The binder covers a surface made mostly of β-strands, where nonpolar side chains and a run of glycines lie among a few charged residues. The target is a bacterial protein containing a glycosyl-hydrolase 97 C-terminal oligomerisation domain, and the binder is an 81-residue minibinder that meets it with four strands and a loop.

Target sequence: MPGSEIGEFAAYARRKGDTWFLTVMCGPQAKTIRVPLSFLGDGQYKAVLVRDKAGDDAAVEIEHVTHQRSDTLTMELRAGGGFLGRFSRPQ

Starting binder: MVEEAKKIMNSGALPKLLKEQGYDPKFEEVEILNIIFDKEDNLLIVKAKYYDKKIKKTVTMYHMYEKINGKYILILFLLSQ

This is the structural model for those sequences.
Amino acid sequence: MPGSEIGEFAAYARRKGDTWFLTVMCGPQAKTIRVPLSFLGDGQYKAVLVRDKAGDDAAVEIEHVTHQRSDTLTMELRAGGGFLGRFSRPQ
Amino acid sequence: MVEEAKKIMNSGALPKLLKEQGYDPKFEEVEILNIIFDKEDNLLIVKAKYYDKKIKKTVTMYHMYEKINGKYILILFLLSQ
Repeated sequence: MPGSEIGEFAAYARRKGDTWFLTVMCGPQAKTIRVPLSFLGDGQYKAVLVRDKAGDDAAVEIEHVTHQRSDTLTMELRAGGGFLGRFSRPQ
Repeated sequence: MVEEAKKIMNSGALPKLLKEQGYDPKFEEVEILNIIFDKEDNLLIVKAKYYDKKIKKTVTMYHMYEKINGKYILILFLLSQ
């Protein structure tokens, strides 16, 4: 599992077929974390990333980007915030 | 689109799963914070919150649905307090 500690944040990666799902939950203290994508298989993935929008507590942002297992995601998590990722093979 | 999102949230497996994990979701009383219909990947993203009376905390929810054969299927979710 990508780095997690009790009471600070929890990160989980799960695979279904050729698709990977990443969820990150932040505890009561905001923090910036780095999540290696080494759980991915070889090659390129299309990623859909959803994160909380800076400056707007209600909003989220979506990003479509290509990633591979050698990448590391840097994410700024607000207190009680979250991050979602879906990594699929390109068609 | 708020009412459509609430309908999708209530019609899937999520209410039962949350009750099994010790939550008491009242999706009719859920506040929808943000909705994104993502045409590029045919997804629906919902951020919402509700006050859970069983755990006595506000729960923030993030849902990802994929549209398959005209129906939104929950493929990923996250709860945060």

All structures and binding effects here are computed by a model, not measured. Each variant mutates the running best, initially the starting binder, and is compared with it.

Do D24G and D41E together cost any binding?

Prediction: No, binding holds, and the running best stays. Binder loop position 24 has no stable contact before or after. In another loop, D41 forms salt bridges with target K46 and R86. The longer glutamate keeps the charge and both bridges, though not the hydrogen bond to target H64.

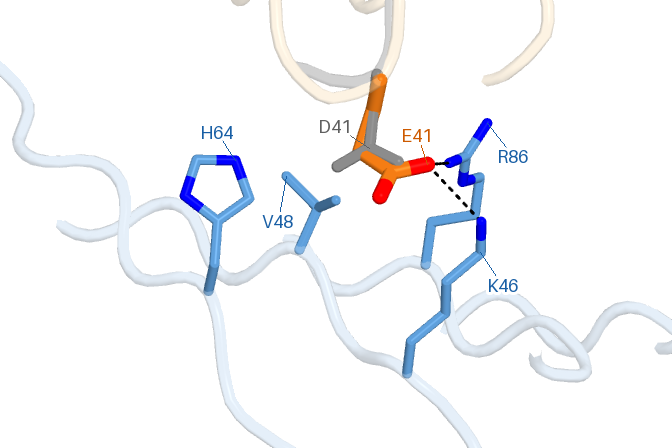
Binder D41E beside target K46, V48, H64 and R86, with the old side chain gray, the new one orange and target residues blue. Throughout, dashed lines are the polar contacts of just the one model drawn; only those that persist from model to model count as bonds in the text.

In which direction does Q81A push binding?

Prediction: Nowhere; it stays put. The binder's last residue only grazes target G80, so alanine has little to lose by falling out of contact. The mutation is not kept.

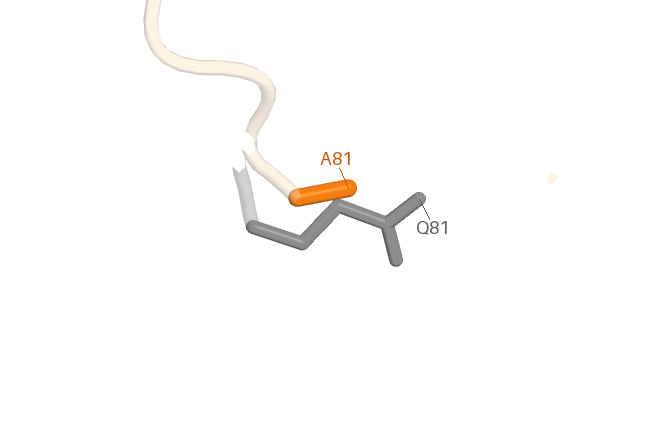
Binder Q81A, with no target residue near enough to draw.

Should I expect L43Q to leave binding intact, or change it?

Prediction: Change it, for the worse. L43, on the binder's second strand, rests against target V48 and R86. Glutamine trades that packing for a hydrogen bond to R86, and binder D41 loses its bridge to the same arginine. A polar amide is probably poor cover for the valine, and leucine stays.

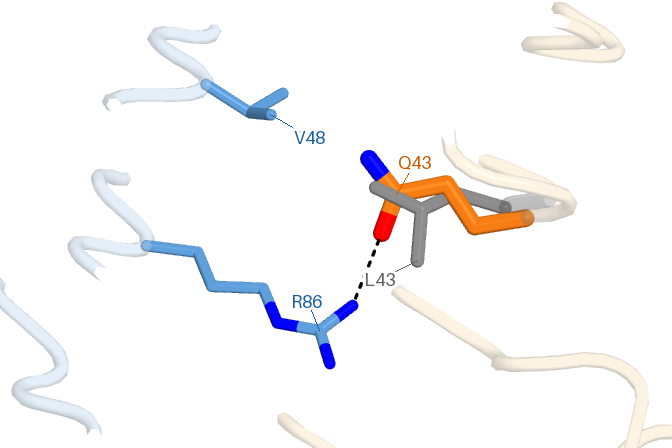
Binder L43Q beside target V48 and R86.

Can I make N34H and F77Y without worrying about losing binding?

Prediction: Yes, binding should improve, and this variant becomes the running best. On the binder's first strand, histidine lies against target A59 and V60 and hydrogen-bonds to the V60 backbone, just as asparagine does. On the fourth, either aromatic ring only brushes target T23. These contacts do not explain the gain, and neither mutation can be credited alone.

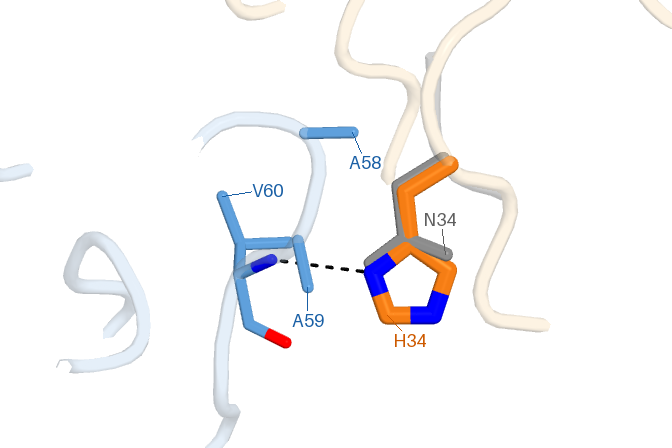
Binder N34H beside target A58, A59 and V60.

Which way does D41E, on its own, shift affinity?

Prediction: Neither way; affinity is likely unchanged. Glutamate again pairs with target K46 and R86 and touches V48, while giving up the H64 hydrogen bond. This basic patch seems to accept either acid. The running best keeps D41.

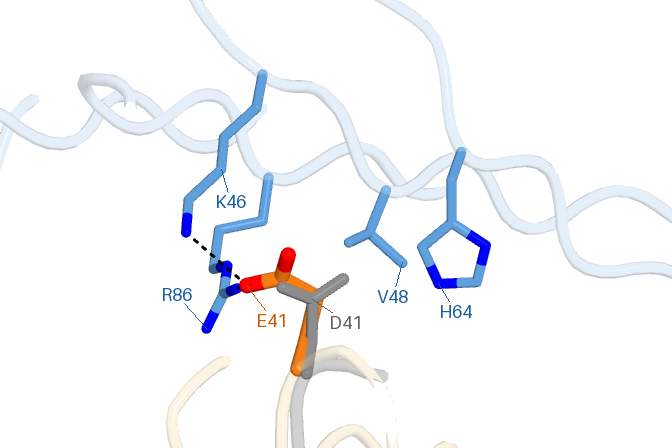
Binder D41E beside target K46, V48, H64 and R86.

Does the variant with I36V and Y62P still hold onto the target as well as before?

Prediction: No, it holds on far less well, and both mutations are dropped. Y62, on the binder's third strand, hydrogen-bonds to target D52 and the G82 backbone and packs against V60 and L84. Proline retains some packing but neither hydrogen bond, and it generally disrupts strands. On the first strand, the shorter V36 still reaches target I62 but misses V60. The whole binder shifts. Losing tyrosine is the likelier cause, but the two effects are not separated.

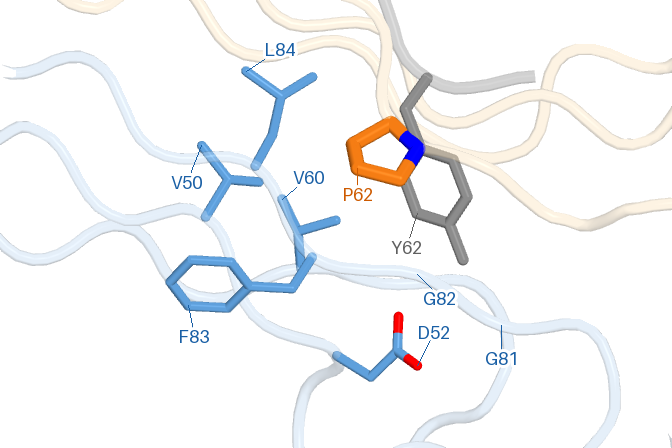
Binder Y62P beside target V50, D52, V60, G82, L84 and their neighbours.

Do E40G and S80Y cost anything in binding?

Prediction: No cost; binding holds, and neither is carried forward. Glycine removes the binder loop's contact from position 40 to target H64. On the fourth strand, tyrosine replaces serine's hydrogen bond to the target G80 backbone with packing against M25 and G80. Binder D41 also loses its bridge to target R86. The mutations may each matter little, or they may cancel.

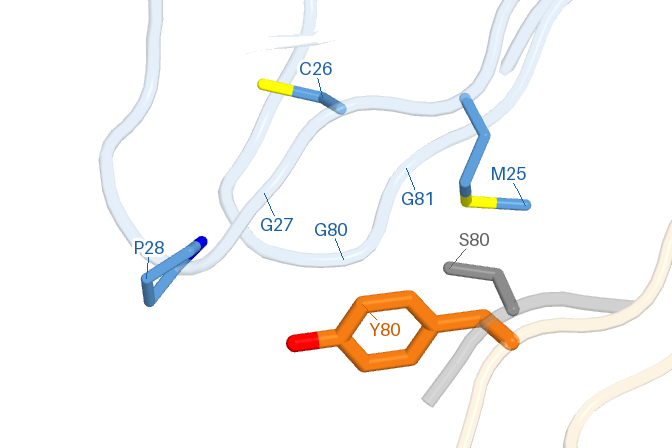
Binder S80Y beside target M25, C26, G27, P28, G80 and G81.

In which direction does L33M move binding?

Prediction: It stays about where it is. On the binder's first strand, leucine and methionine both lean on target A58, whose small methyl group seems equally well served by either. L33 remains.

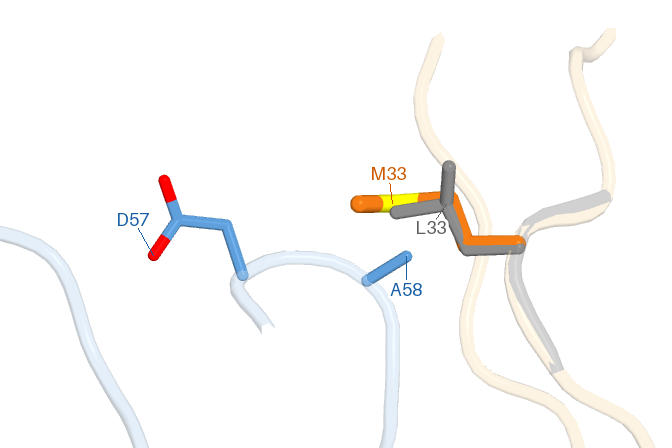
Binder L33M beside target D57 and A58.

Should I expect M64Q to preserve binding, or change it?

Prediction: Change it, for the worse, so methionine stays. M64, on the binder's third strand, lightly touches target V48, V50, L84 and R86; glutamine grazes only V50 and L84. Binder D41 and L43 also lose contacts with target R86. An amide probably fits poorly among these mostly nonpolar neighbours, even where direct contact is slight.

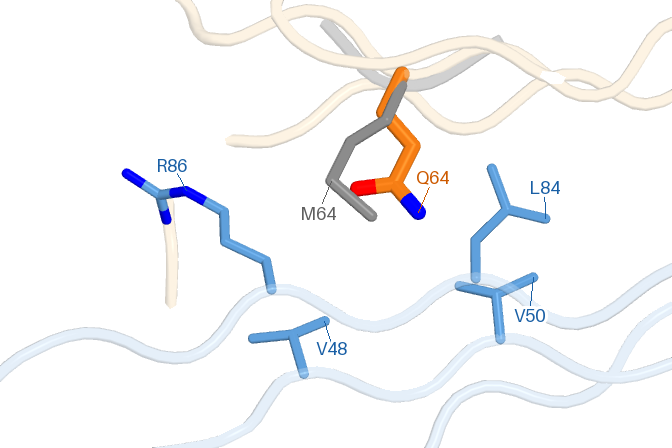
Binder M64Q beside target V48, V50, L84 and R86.

Can I introduce D41K and I45S without risking binding?

Prediction: No, binding likely drops sharply, and the variant is discarded. The model finds no reliable placement for the binder, so new contacts cannot be described. Lysine puts a positive charge where an acid pairs with target K46 and R86, and serine removes the second-strand isoleucine that covers target V50. Charge repulsion, lost packing or both could be responsible.

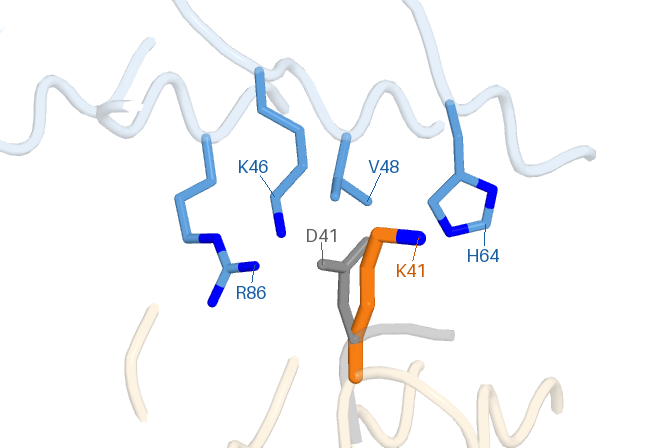
Binder D41K, laid onto the earlier design's pose, beside target K46, V48, H64 and R86.

Which way does L78A shift affinity for the target?

Prediction: Neither way; affinity is likely about the same. On the binder's fourth strand, leucine contacts target G82 and L84, whereas alanine contacts T23 and M25. Binder Y62 and S80 pick up nearby contacts, which may compensate for the lost bulk. The running best retains L78.

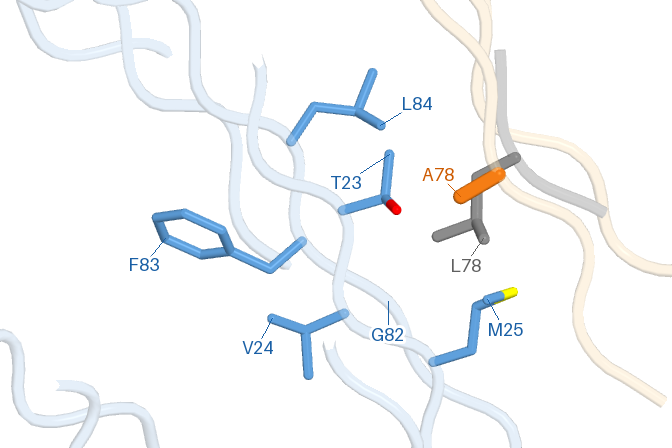
Binder L78A beside target T23, V24, M25, G82, F83 and L84.

Does the L79I variant grip the target as well as before?

Prediction: Yes, just as well. Either side chain at this fourth-strand position only skims target M25, so moving the branch point changes little at the interface. The mutation is not adopted.

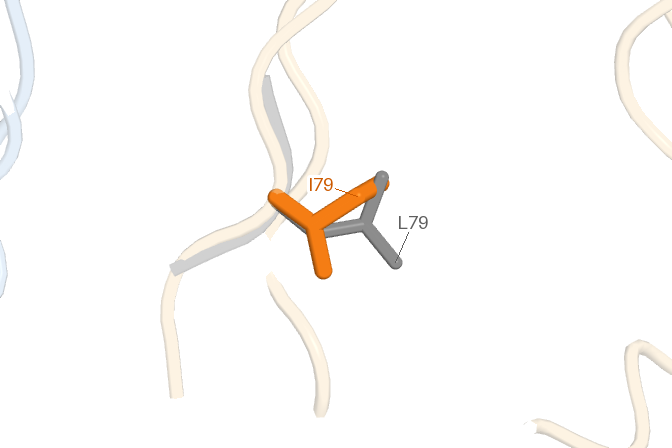
Binder L79I, with no target residue close enough to show.

Does S80I cost us anything in binding?

Prediction: No, it gains binding and becomes the running best. Isoleucine gives up serine's hydrogen bond to the target G80 backbone but packs against M25, G80 and G81. Glycines leave their backbone exposed, and a compact nonpolar side chain probably fits well over them and the methionine. The earlier tyrosine does not pack against G81 and brings no gain, although E40G clouds that comparison.

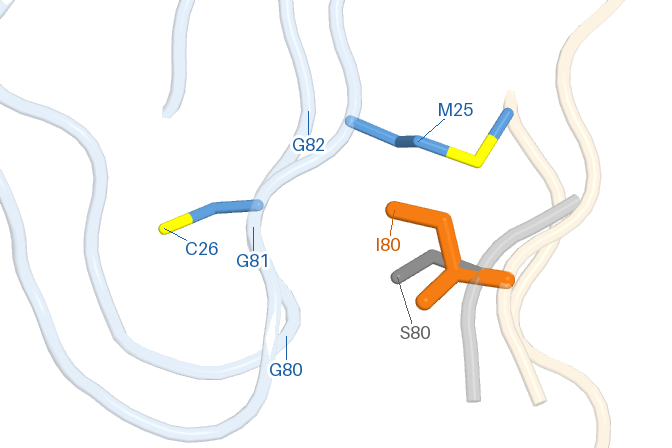
Binder S80I beside target M25, C26, G80, G81 and G82.

In which direction does H63L push binding?

Prediction: Upward, making this variant the running best. Histidine on the binder's third strand has no lasting target contact, and leucine only just reaches target L84. So little contact hardly explains the gain. Leucine may instead steady the strand that carries binder Y62 and M64.

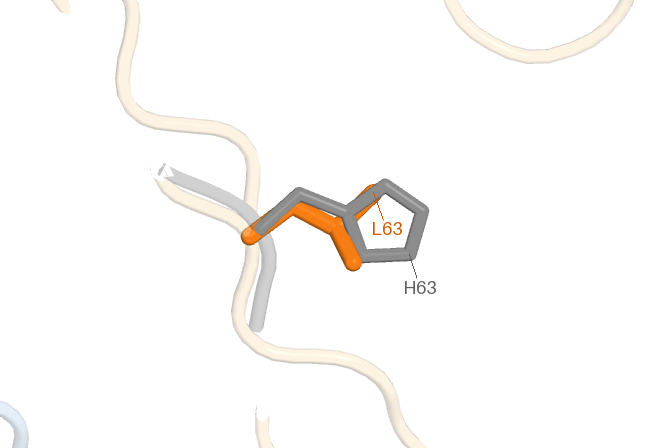
Binder H63L, with no target residue within drawing range.

Should I expect D38E to leave binding as it is, or change it?

Prediction: Leave it intact. On the binder's first strand, both acids touch target I62 and hydrogen-bond to H64. Glutamate adds packing against H64 while binder E40 loses its hold there, so one contact may simply replace another. D38 stays.

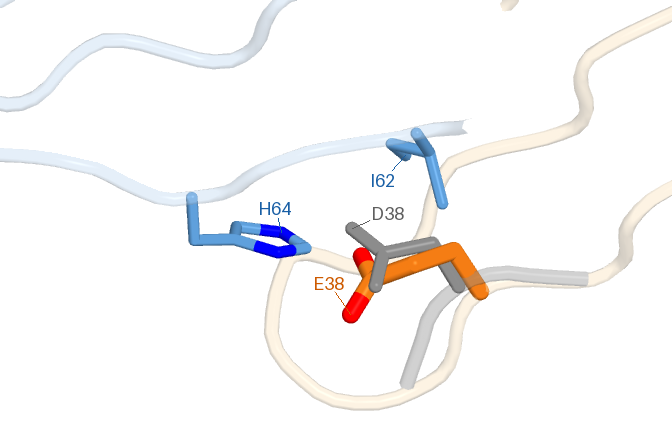
Binder D38E beside target I62 and H64.

Can I combine E40Q and L79I without worrying about binding?

Prediction: Yes, binding should hold steady, and the running best is unchanged. The neutral glutamine in the binder loop still rests on target H64 but loses glutamate's hydrogen bond, and I79 again only skims target M25. The charge at position 40 appears dispensable.

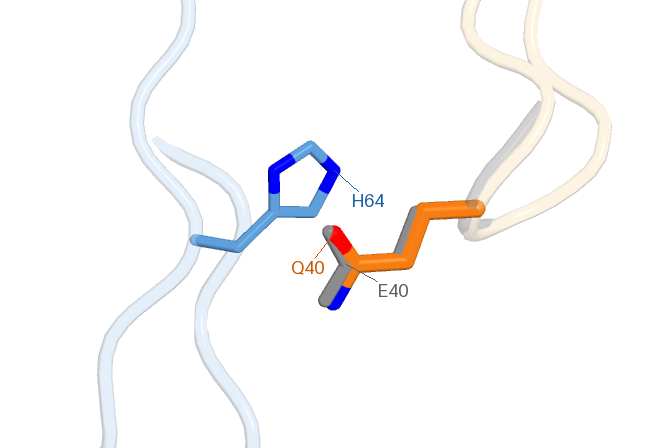
Binder E40Q beside target H64.

The best design overall carries N34H, H63L, F77Y and S80I. It is predicted to bind far better than the starting binder, with a confidently modelled interface.

Final binder: MVEEAKKIMNSGALPKLLKEQGYDPKFEEVEILHIIFDKEDNLLIVKAKYYDKKIKKTVTMYLMYEKINGKYILILYLLIQ

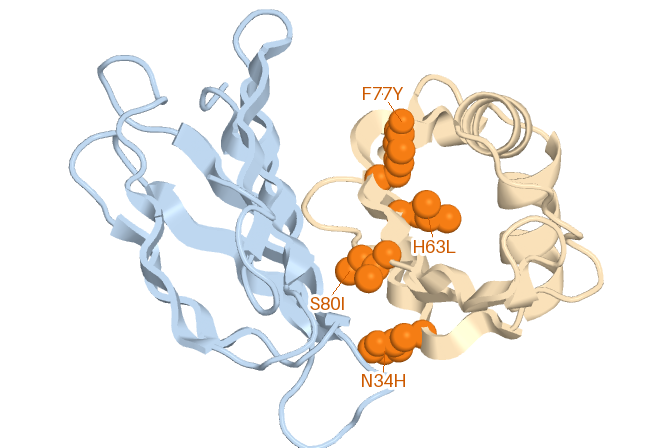
The final complex, with the target pale blue, the binder pale orange and side chains that differ from the start as orange spheres.

For this target, the predictions favor nonpolar cover across the strands with polar partners at the margins. Binder L43 and M64 are better nonpolar than as glutamine, near target V48 and R86, and isoleucine at binder position 80 improves on serine against target M25, G80 and G81. The favored design also keeps I36 on target V60 and I62, I45 on target V50, and Y62 hydrogen-bonded to target D52 and G82, though these are only varied in pairs of mutations. Either acid serves at binder position 41, facing target K46 and R86. Binder K47 bridges to target D52, and binder I75 and L76 cover target F21, but none of the three is tested.

The predictions also favor L63 and the H34 and Y77 pair in the binder, for reasons the contacts leave unclear. Binder positions 33, 38, 40, 78, 79 and 81 tolerate the substitutions tried. They argue against glutamine at binder position 43 or 64, and most strongly against Y62P combined with I36V, or D41K combined with I45S.